Client: Which surface of the target, a fungal polysaccharide biosynthesis domain-containing protein, does this minibinder cover?

Target: MHHAETYFKLISSFDASKLRLTNIDDEILKDFEENFPEIDVLHLDEKHFKTPEAKEKWRVWINKYEKRVNEFNFGSLIRTDARDDYTEQNTMFGVRMQFYAIEIARNKKGLNDAVRKQ

Starting binder: MSLESIAVLFFQRNFFRERRPEEVYRAIFDDDSSEEELFREFWRRFREFRRDNPEEFRRLLREFLR

Consultant: It covers the target's first helix around E5 and F8, hydrophobic strand residues L77 and F93, the loop from D85 to E88, and a helix bearing K55, W58 and R59. All structures and binding effects here are computed, not measured.

Client: What do A7G, E35D and F39Y do? Binder A7 has no lasting contact, E35 pairs with target K50, and F39 lies against target E88, T91, M92 and F93.

Consultant: This mutant is predicted to bind more tightly and becomes the working design. Binder D35 keeps the salt bridge and adds contact with target F93. Y39 hydrogen-bonds to target T91 and the E88 backbone. A hydroxyl added to an already seated ring plausibly helps, though no replacement is tested alone.

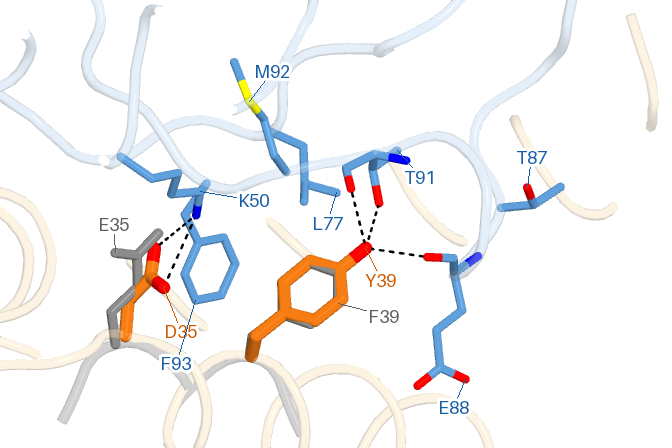
F39Y and E35D near target K50, E88, T91 and F93, with old side chains gray, new ones orange and target residues blue. Each close-up shows one of several predicted models, with close polar atoms joined by dashes; the text follows the consensus of the predictions, so the two can differ.

Client: What about S2H, S5Q and R13T? Both serines touch the target's D85 loop, and R13 pairs with target E5.

Consultant: The prediction is weaker binding. Binder Q5 hydrogen-bonds to target D85, but H2 only grazes it and T13 loses the salt bridge. Losing those polar contacts may outweigh the gain.

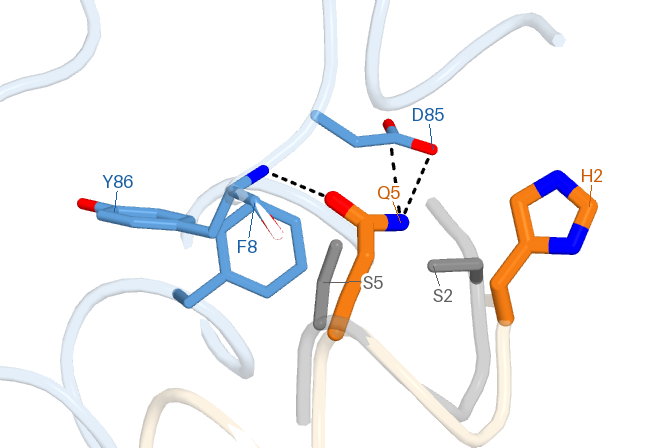
S5Q and S2H beside target F8, D85 and Y86.

Client: And V24I, Y25N and F29Y? V24 skims target G75, Y25 rests on target N73, and F29 sits among target K55, W58, R59, I62 and V95.

Consultant: They are predicted to bind more weakly together. Binder N25 gains hydrogen bonds to target N73, but Y29 loses target K55 and W58. That largely hydrophobic pocket may accommodate a hydroxyl poorly.

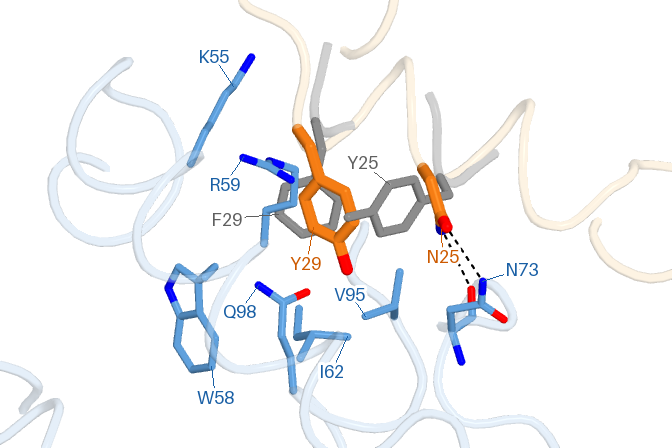
F29Y and Y25N with target K55, W58, R59 and N73.

Client: Suppose we take S5W, V8Y and F29D? S5 and V8 both touch target Y86, and F29 fills that pocket.

Consultant: Predicted binding is far weaker, with no reliable placement of the binder. Burying a carboxylate is probably costly, and the bulky rings may crowd the target's loop.

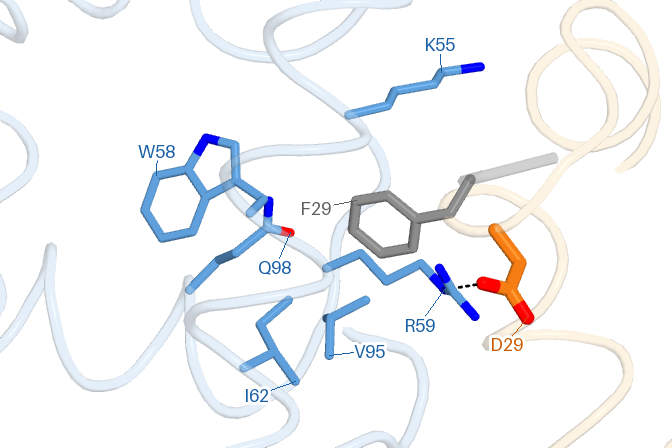
F29D with target W58, R59, I62 and V95.

Client: How do Q12A, R13L and S33E fare? Q12 touches target L77 and hydrogen-bonds to its backbone, R13 pairs with target E5, and S33 brushes target K55.

Consultant: The mutant is predicted to bind about as tightly, so the working design stays. Binder A12 still touches target L77, L13 meets target A4, and E33 has no stable partner. Nonpolar contact may offset the lost polar bonds.

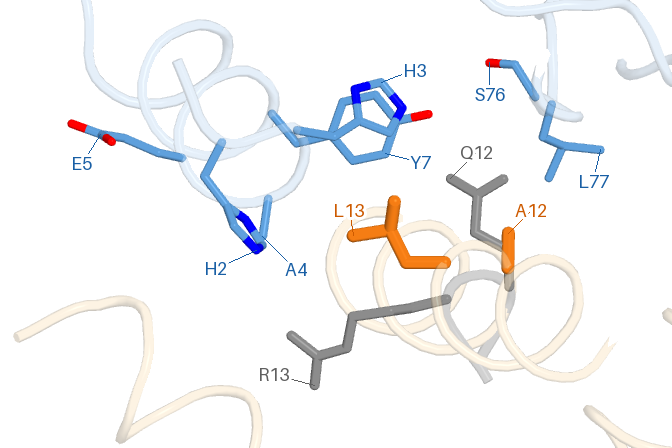
R13L and Q12A near target A4, E5 and L77.

Client: What happens with R13M, V24K and F42M? R13 has its salt bridge, V24 skims target G75, and F42 lies against target L77 and F93.

Consultant: This one is predicted to bind much more weakly. Binder M13 meets target A4 and K24 reaches target F74, but M42 loses target F93. Since the R13L mutant tolerates losing the salt bridge, I suspect the other replacements more.

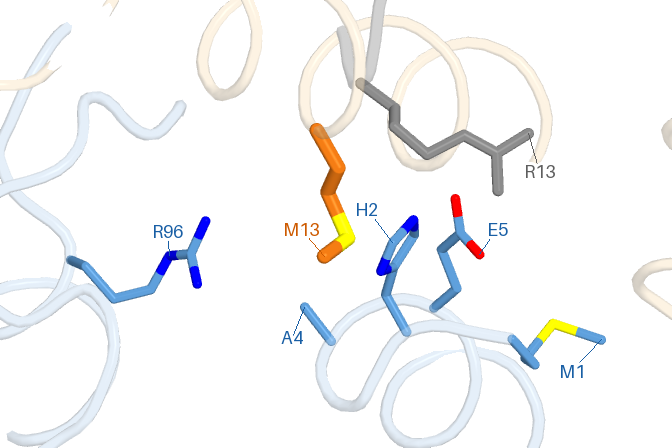
R13M near target A4 and E5.

Client: Consider S2R, Q12I and W43T. S2 bonds to target D85, Q12 to the target's L77 backbone, and W43 lies along target T87 and E88.

Consultant: Far weaker binding is predicted, and the binder's position becomes uncertain. Threonine cannot cover the loop as tryptophan does, which might contribute, but there are no dependable contacts to check.

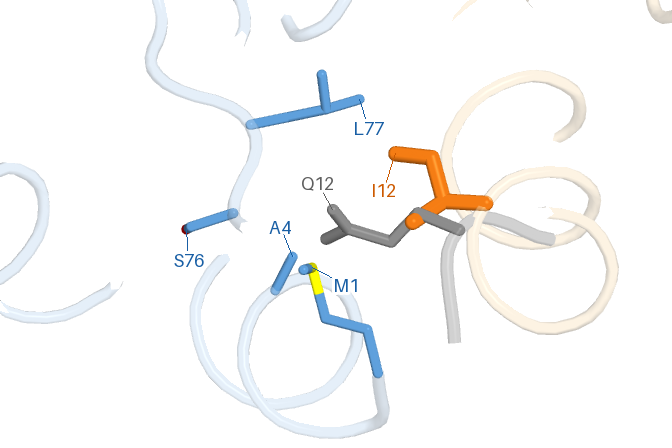
Q12I near target S76 and L77.

Client: What of V8I, F10E and F42W? They touch target Y86, E5, and the L77 and F93 pair, respectively, before replacement.

Consultant: The mutant is predicted to bind far more weakly. Binder I8 only grazes target L77 and Y86, and E10 loses contact, perhaps repelled by target E5. W42 keeps both partners, though a larger ring need not fit equally well.

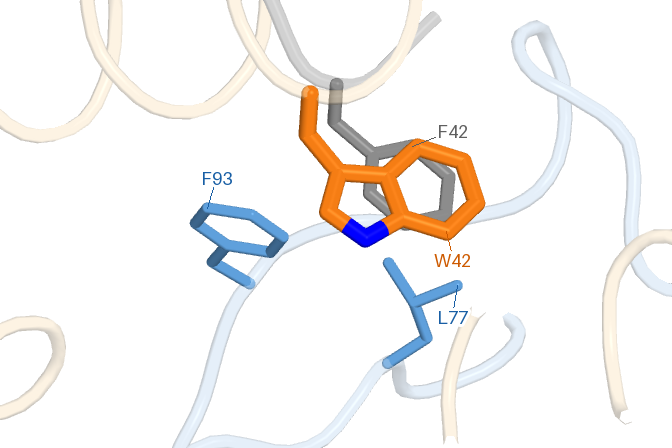
F42W against target L77 and F93.

Client: And F15L, F16V and D35V? F15 brushes target F93, F16 covers target G75, S76 and F93, and D35 pairs with target K50.

Consultant: Predicted binding weakens sharply. Binder L15 loses contact, V16 just reaches target G75, and V35 touches target F93 but cannot form a salt bridge. The smaller side chains probably leave the strands poorly covered.

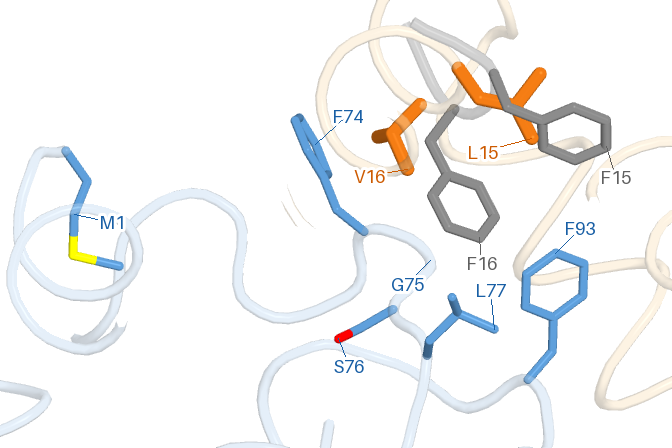
F16V and F15L near target G75, S76 and F93.

Client: How about L9I, R13K and V24N? L9 nestles against target E5, F8 and Y86, R13 pairs with target E5, and V24 skims target G75.

Consultant: They yield a mutant predicted to bind much more weakly. All keep their partners, so the contacts do not explain it. Isoleucine and asparagine favor helices less than leucine does, which could matter.

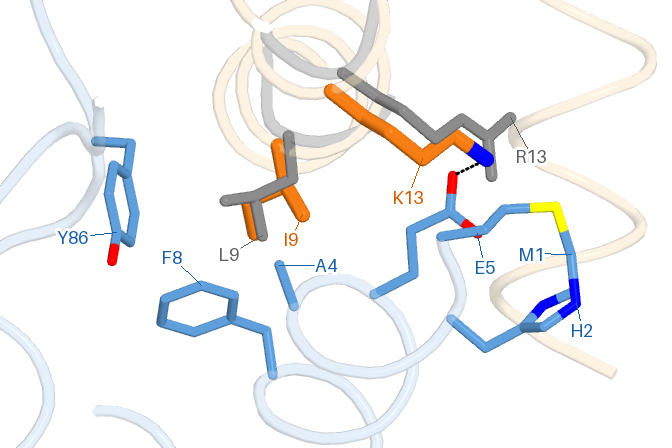
L9I and R13K beside target E5, F8 and Y86.

Client: What follows from S2D, L38M and F42Y? S2 bonds to target D85, L38 touches target F93, and F42 touches target L77 and F93.

Consultant: Much weaker binding is the prediction. Binder M38 and Y42 keep their partners, while D2 puts negative charge beside target D85. Repulsion there, or a hydroxyl in the hydrophobic patch, could be responsible.

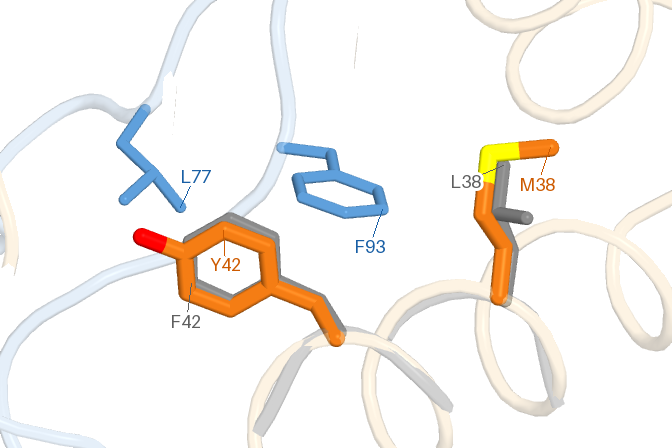
F42Y and L38M against target L77 and F93.

Client: Take V8F, F29Y and W43H. V8 touches target Y86, F29 occupies the pocket by target W58, and W43 covers target T87 and E88.

Consultant: The mutant is predicted to bind more weakly. Binder F8 spreads along the target's loop, Y29 hydrogen-bonds to target Q98 but loses V95, and H43 bonds to target E88 but loses T87. The binder shifts, apparently gaining these contacts at the expense of others along its first helix.

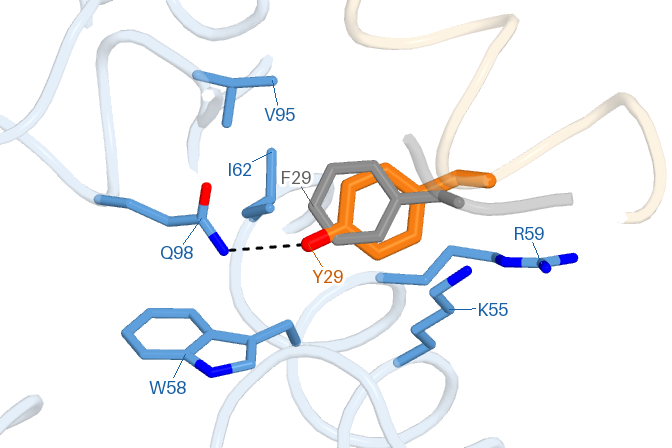
F29Y with target W58, V95 and Q98.

Client: What about L9R, D35E and F42I? L9 meets target E5, F8 and Y86, D35 meets target K50 and F93, and F42 meets target L77 and F93.

Consultant: Binding is predicted to be far weaker, with no trustworthy arrangement of the complex. The starting binder accommodates glutamate at 35, so a charge among the target's aromatic rings, or losing the binder's F42 ring, seems the likelier cause.

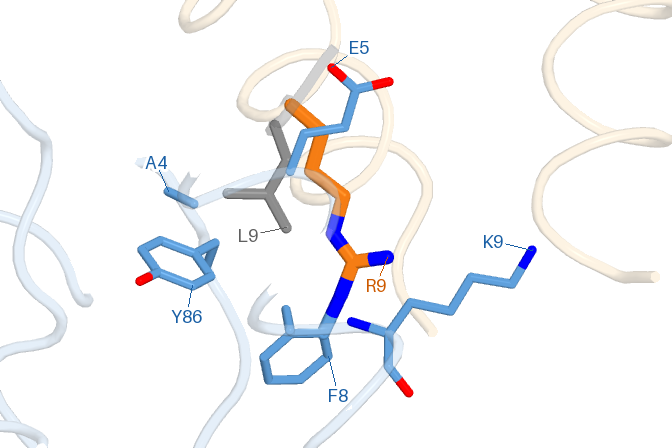
L9R near target E5, F8 and Y86.

Client: And S34A, F57Y and L60V? None of the old residues touches the target consistently.

Consultant: This mutant is predicted to bind more tightly and takes over as the working design. The new residues make no lasting contact either. Elsewhere, binder D30 and D32 gain salt bridges to target R59 and K55, while D31 loses its own. An indirect effect on the binder's helices is possible, but the contacts leave the cause open.

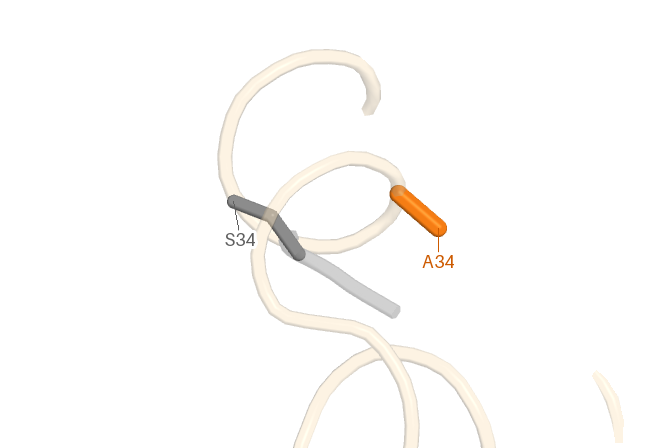
S34A, with the old binder laid onto the new pose and no target residue near enough to draw.

Client: What do M1F, R47K and F64I bring? M1 touches target F8 and V115, R47 pairs with target E88, and F64 brushes target F8 and S12.

Consultant: Predicted binding is essentially unchanged, and the working design stands. Binder F1 adds target I11, R79 and Y86, K47 keeps the salt bridge, and I64 grazes target K9. Extra contact at a presumably mobile chain end may be worth little.

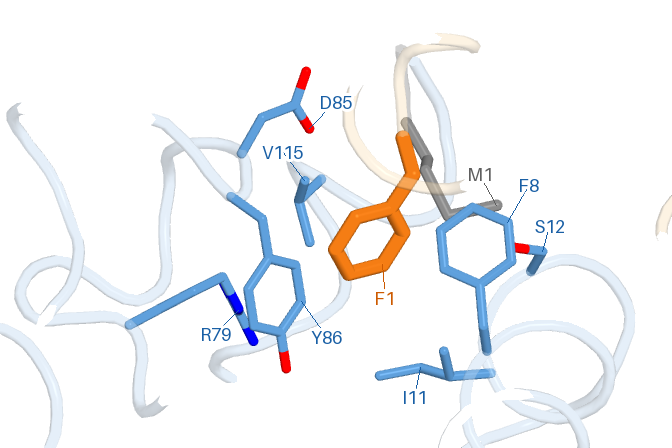
M1F among target F8, I11, R79, Y86 and V115.

Client: How do Q12A, E23D and R50K compare? Q12 touches target L77 and bonds to its backbone, while binder E23 and R50 lack stable partners.

Consultant: Tighter binding is predicted, making this the working design. Binder A12 keeps the L77 contact without the hydrogen bond, and the other two remain unpartnered. Alanine may steady the helix, but the earlier mutant containing Q12A shows no predicted gain, so it cannot take the credit alone.

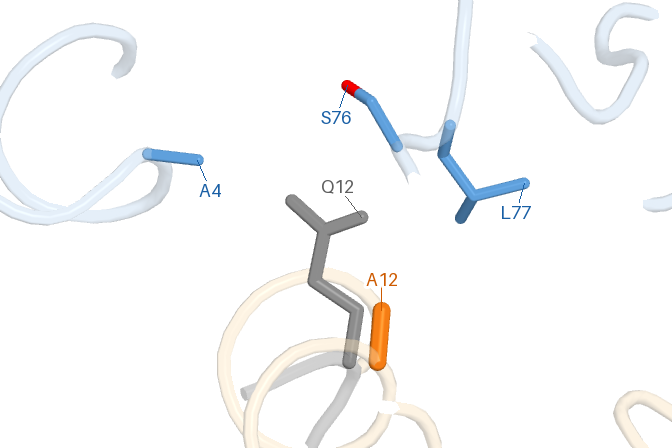
Q12A near target A4, S76 and L77.

Client: What about A12Y, R17A and D32E? A12 touches target L77, R17 has no regular partner, and D32 pairs with target K55.

Consultant: That combination is predicted to bind more weakly. Binder Y12 hydrogen-bonds to the target's G75 and S76 backbone, while binder F16 loses those same residues, suggesting that tyrosine displaces it. E32 also gives up the salt bridge.

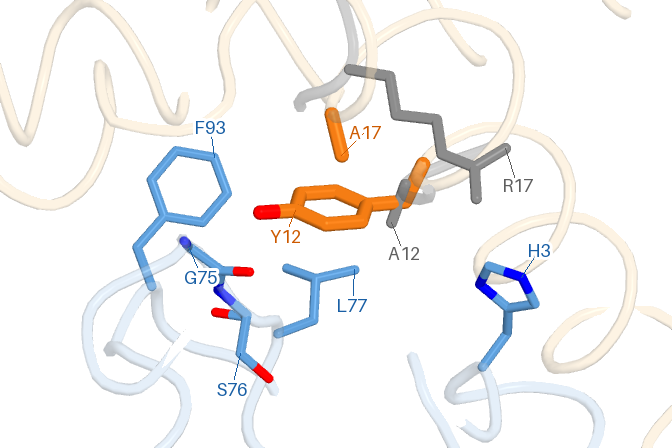
A12Y and R17A with target G75, S76 and L77.

Client: And L9Y, F16I and P21D? L9 touches target A4, E5, F8 and Y86, F16 covers target G75, S76 and F93, and P21 rests on target F74.

Consultant: Predicted binding falls steeply. Binder I16 and D21 keep their partners, but Y9 loses target E5, as does binder R13. The larger ring may disturb the fit against the target's first helix, though these losses explain the drop only partly.

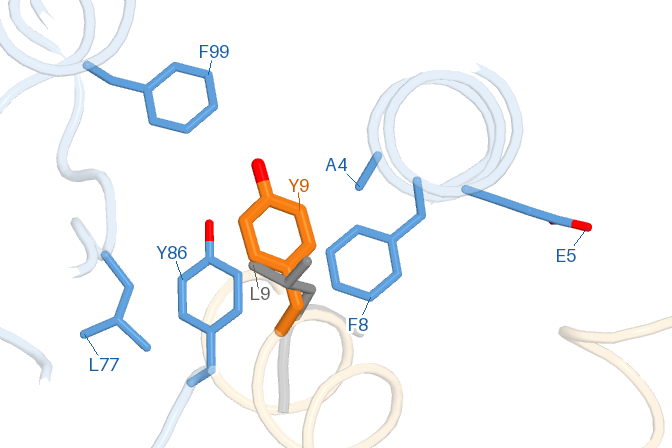
L9Y among target A4, E5, F8 and Y86.

Client: What comes of S2L, V8L and Y25T? S2 hydrogen-bonds to target D85, V8 touches target Y86, and Y25 rests on target N73.

Consultant: The mutant is predicted to bind far more weakly. Binder L2 trades target D85 for F8 and S12, L8 adds target L77, and T25 keeps target N73. Added hydrophobic contact may not repay the lost hydrogen bonds.

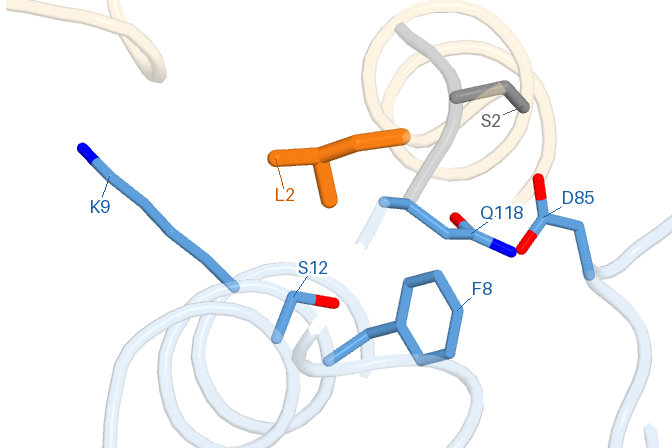
S2L near target F8, S12 and D85.

Client: Which design comes out best overall?

Consultant: The working design carrying A7G, Q12A, E23D, S34A, E35D, F39Y, R50K, F57Y and L60V. It is predicted to bind far more tightly than the start, with a confidently modelled interface.

Final binder: MSLESIGVLFFARNFFRERRPEDVYRAIFDDDSADEELYREFWRRFREFKRDNPEEYRRVLREFLR

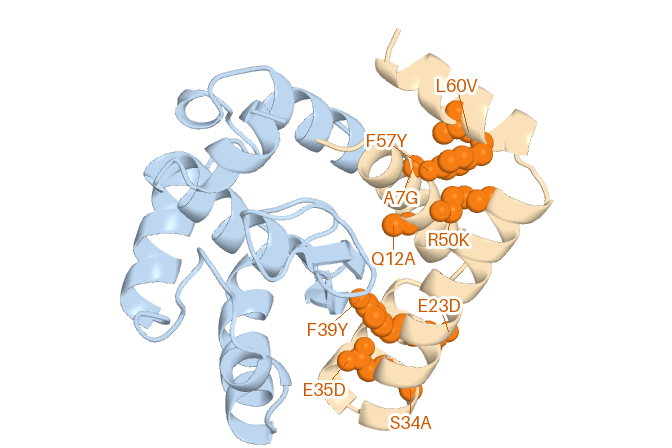
The final complex, with the target pale blue, the binder pale orange and side chains differing from the start as orange spheres.

Client: So what does this target want from a binder?

Consultant: The predictions favor a closely fitted hydrophobic center, although grouped replacements make individual preferences inferences. On the binder, keep F16, L38 and F42 over target F93, F29 in the pocket by target W58, V8 and L9 against target Y86, and W43 along target T87 and E88. Tyrosine at binder position 39 offers both packing and hydrogen bonds around target T91.

Around that center, they favor small serines at binder positions 2 and 5 by target D85, and alanine at 12. Acidic binder residues 30, 32 and 35 complement target R59, K55 and K50, and a basic residue at 47 complements target E88.

Avoid charges in the hydrophobic sites, an acid beside target D85, and reshaping binder residues 9, 16, 29 or 42, since every mutant altering one of them is predicted to bind more weakly, even when it gains new contacts.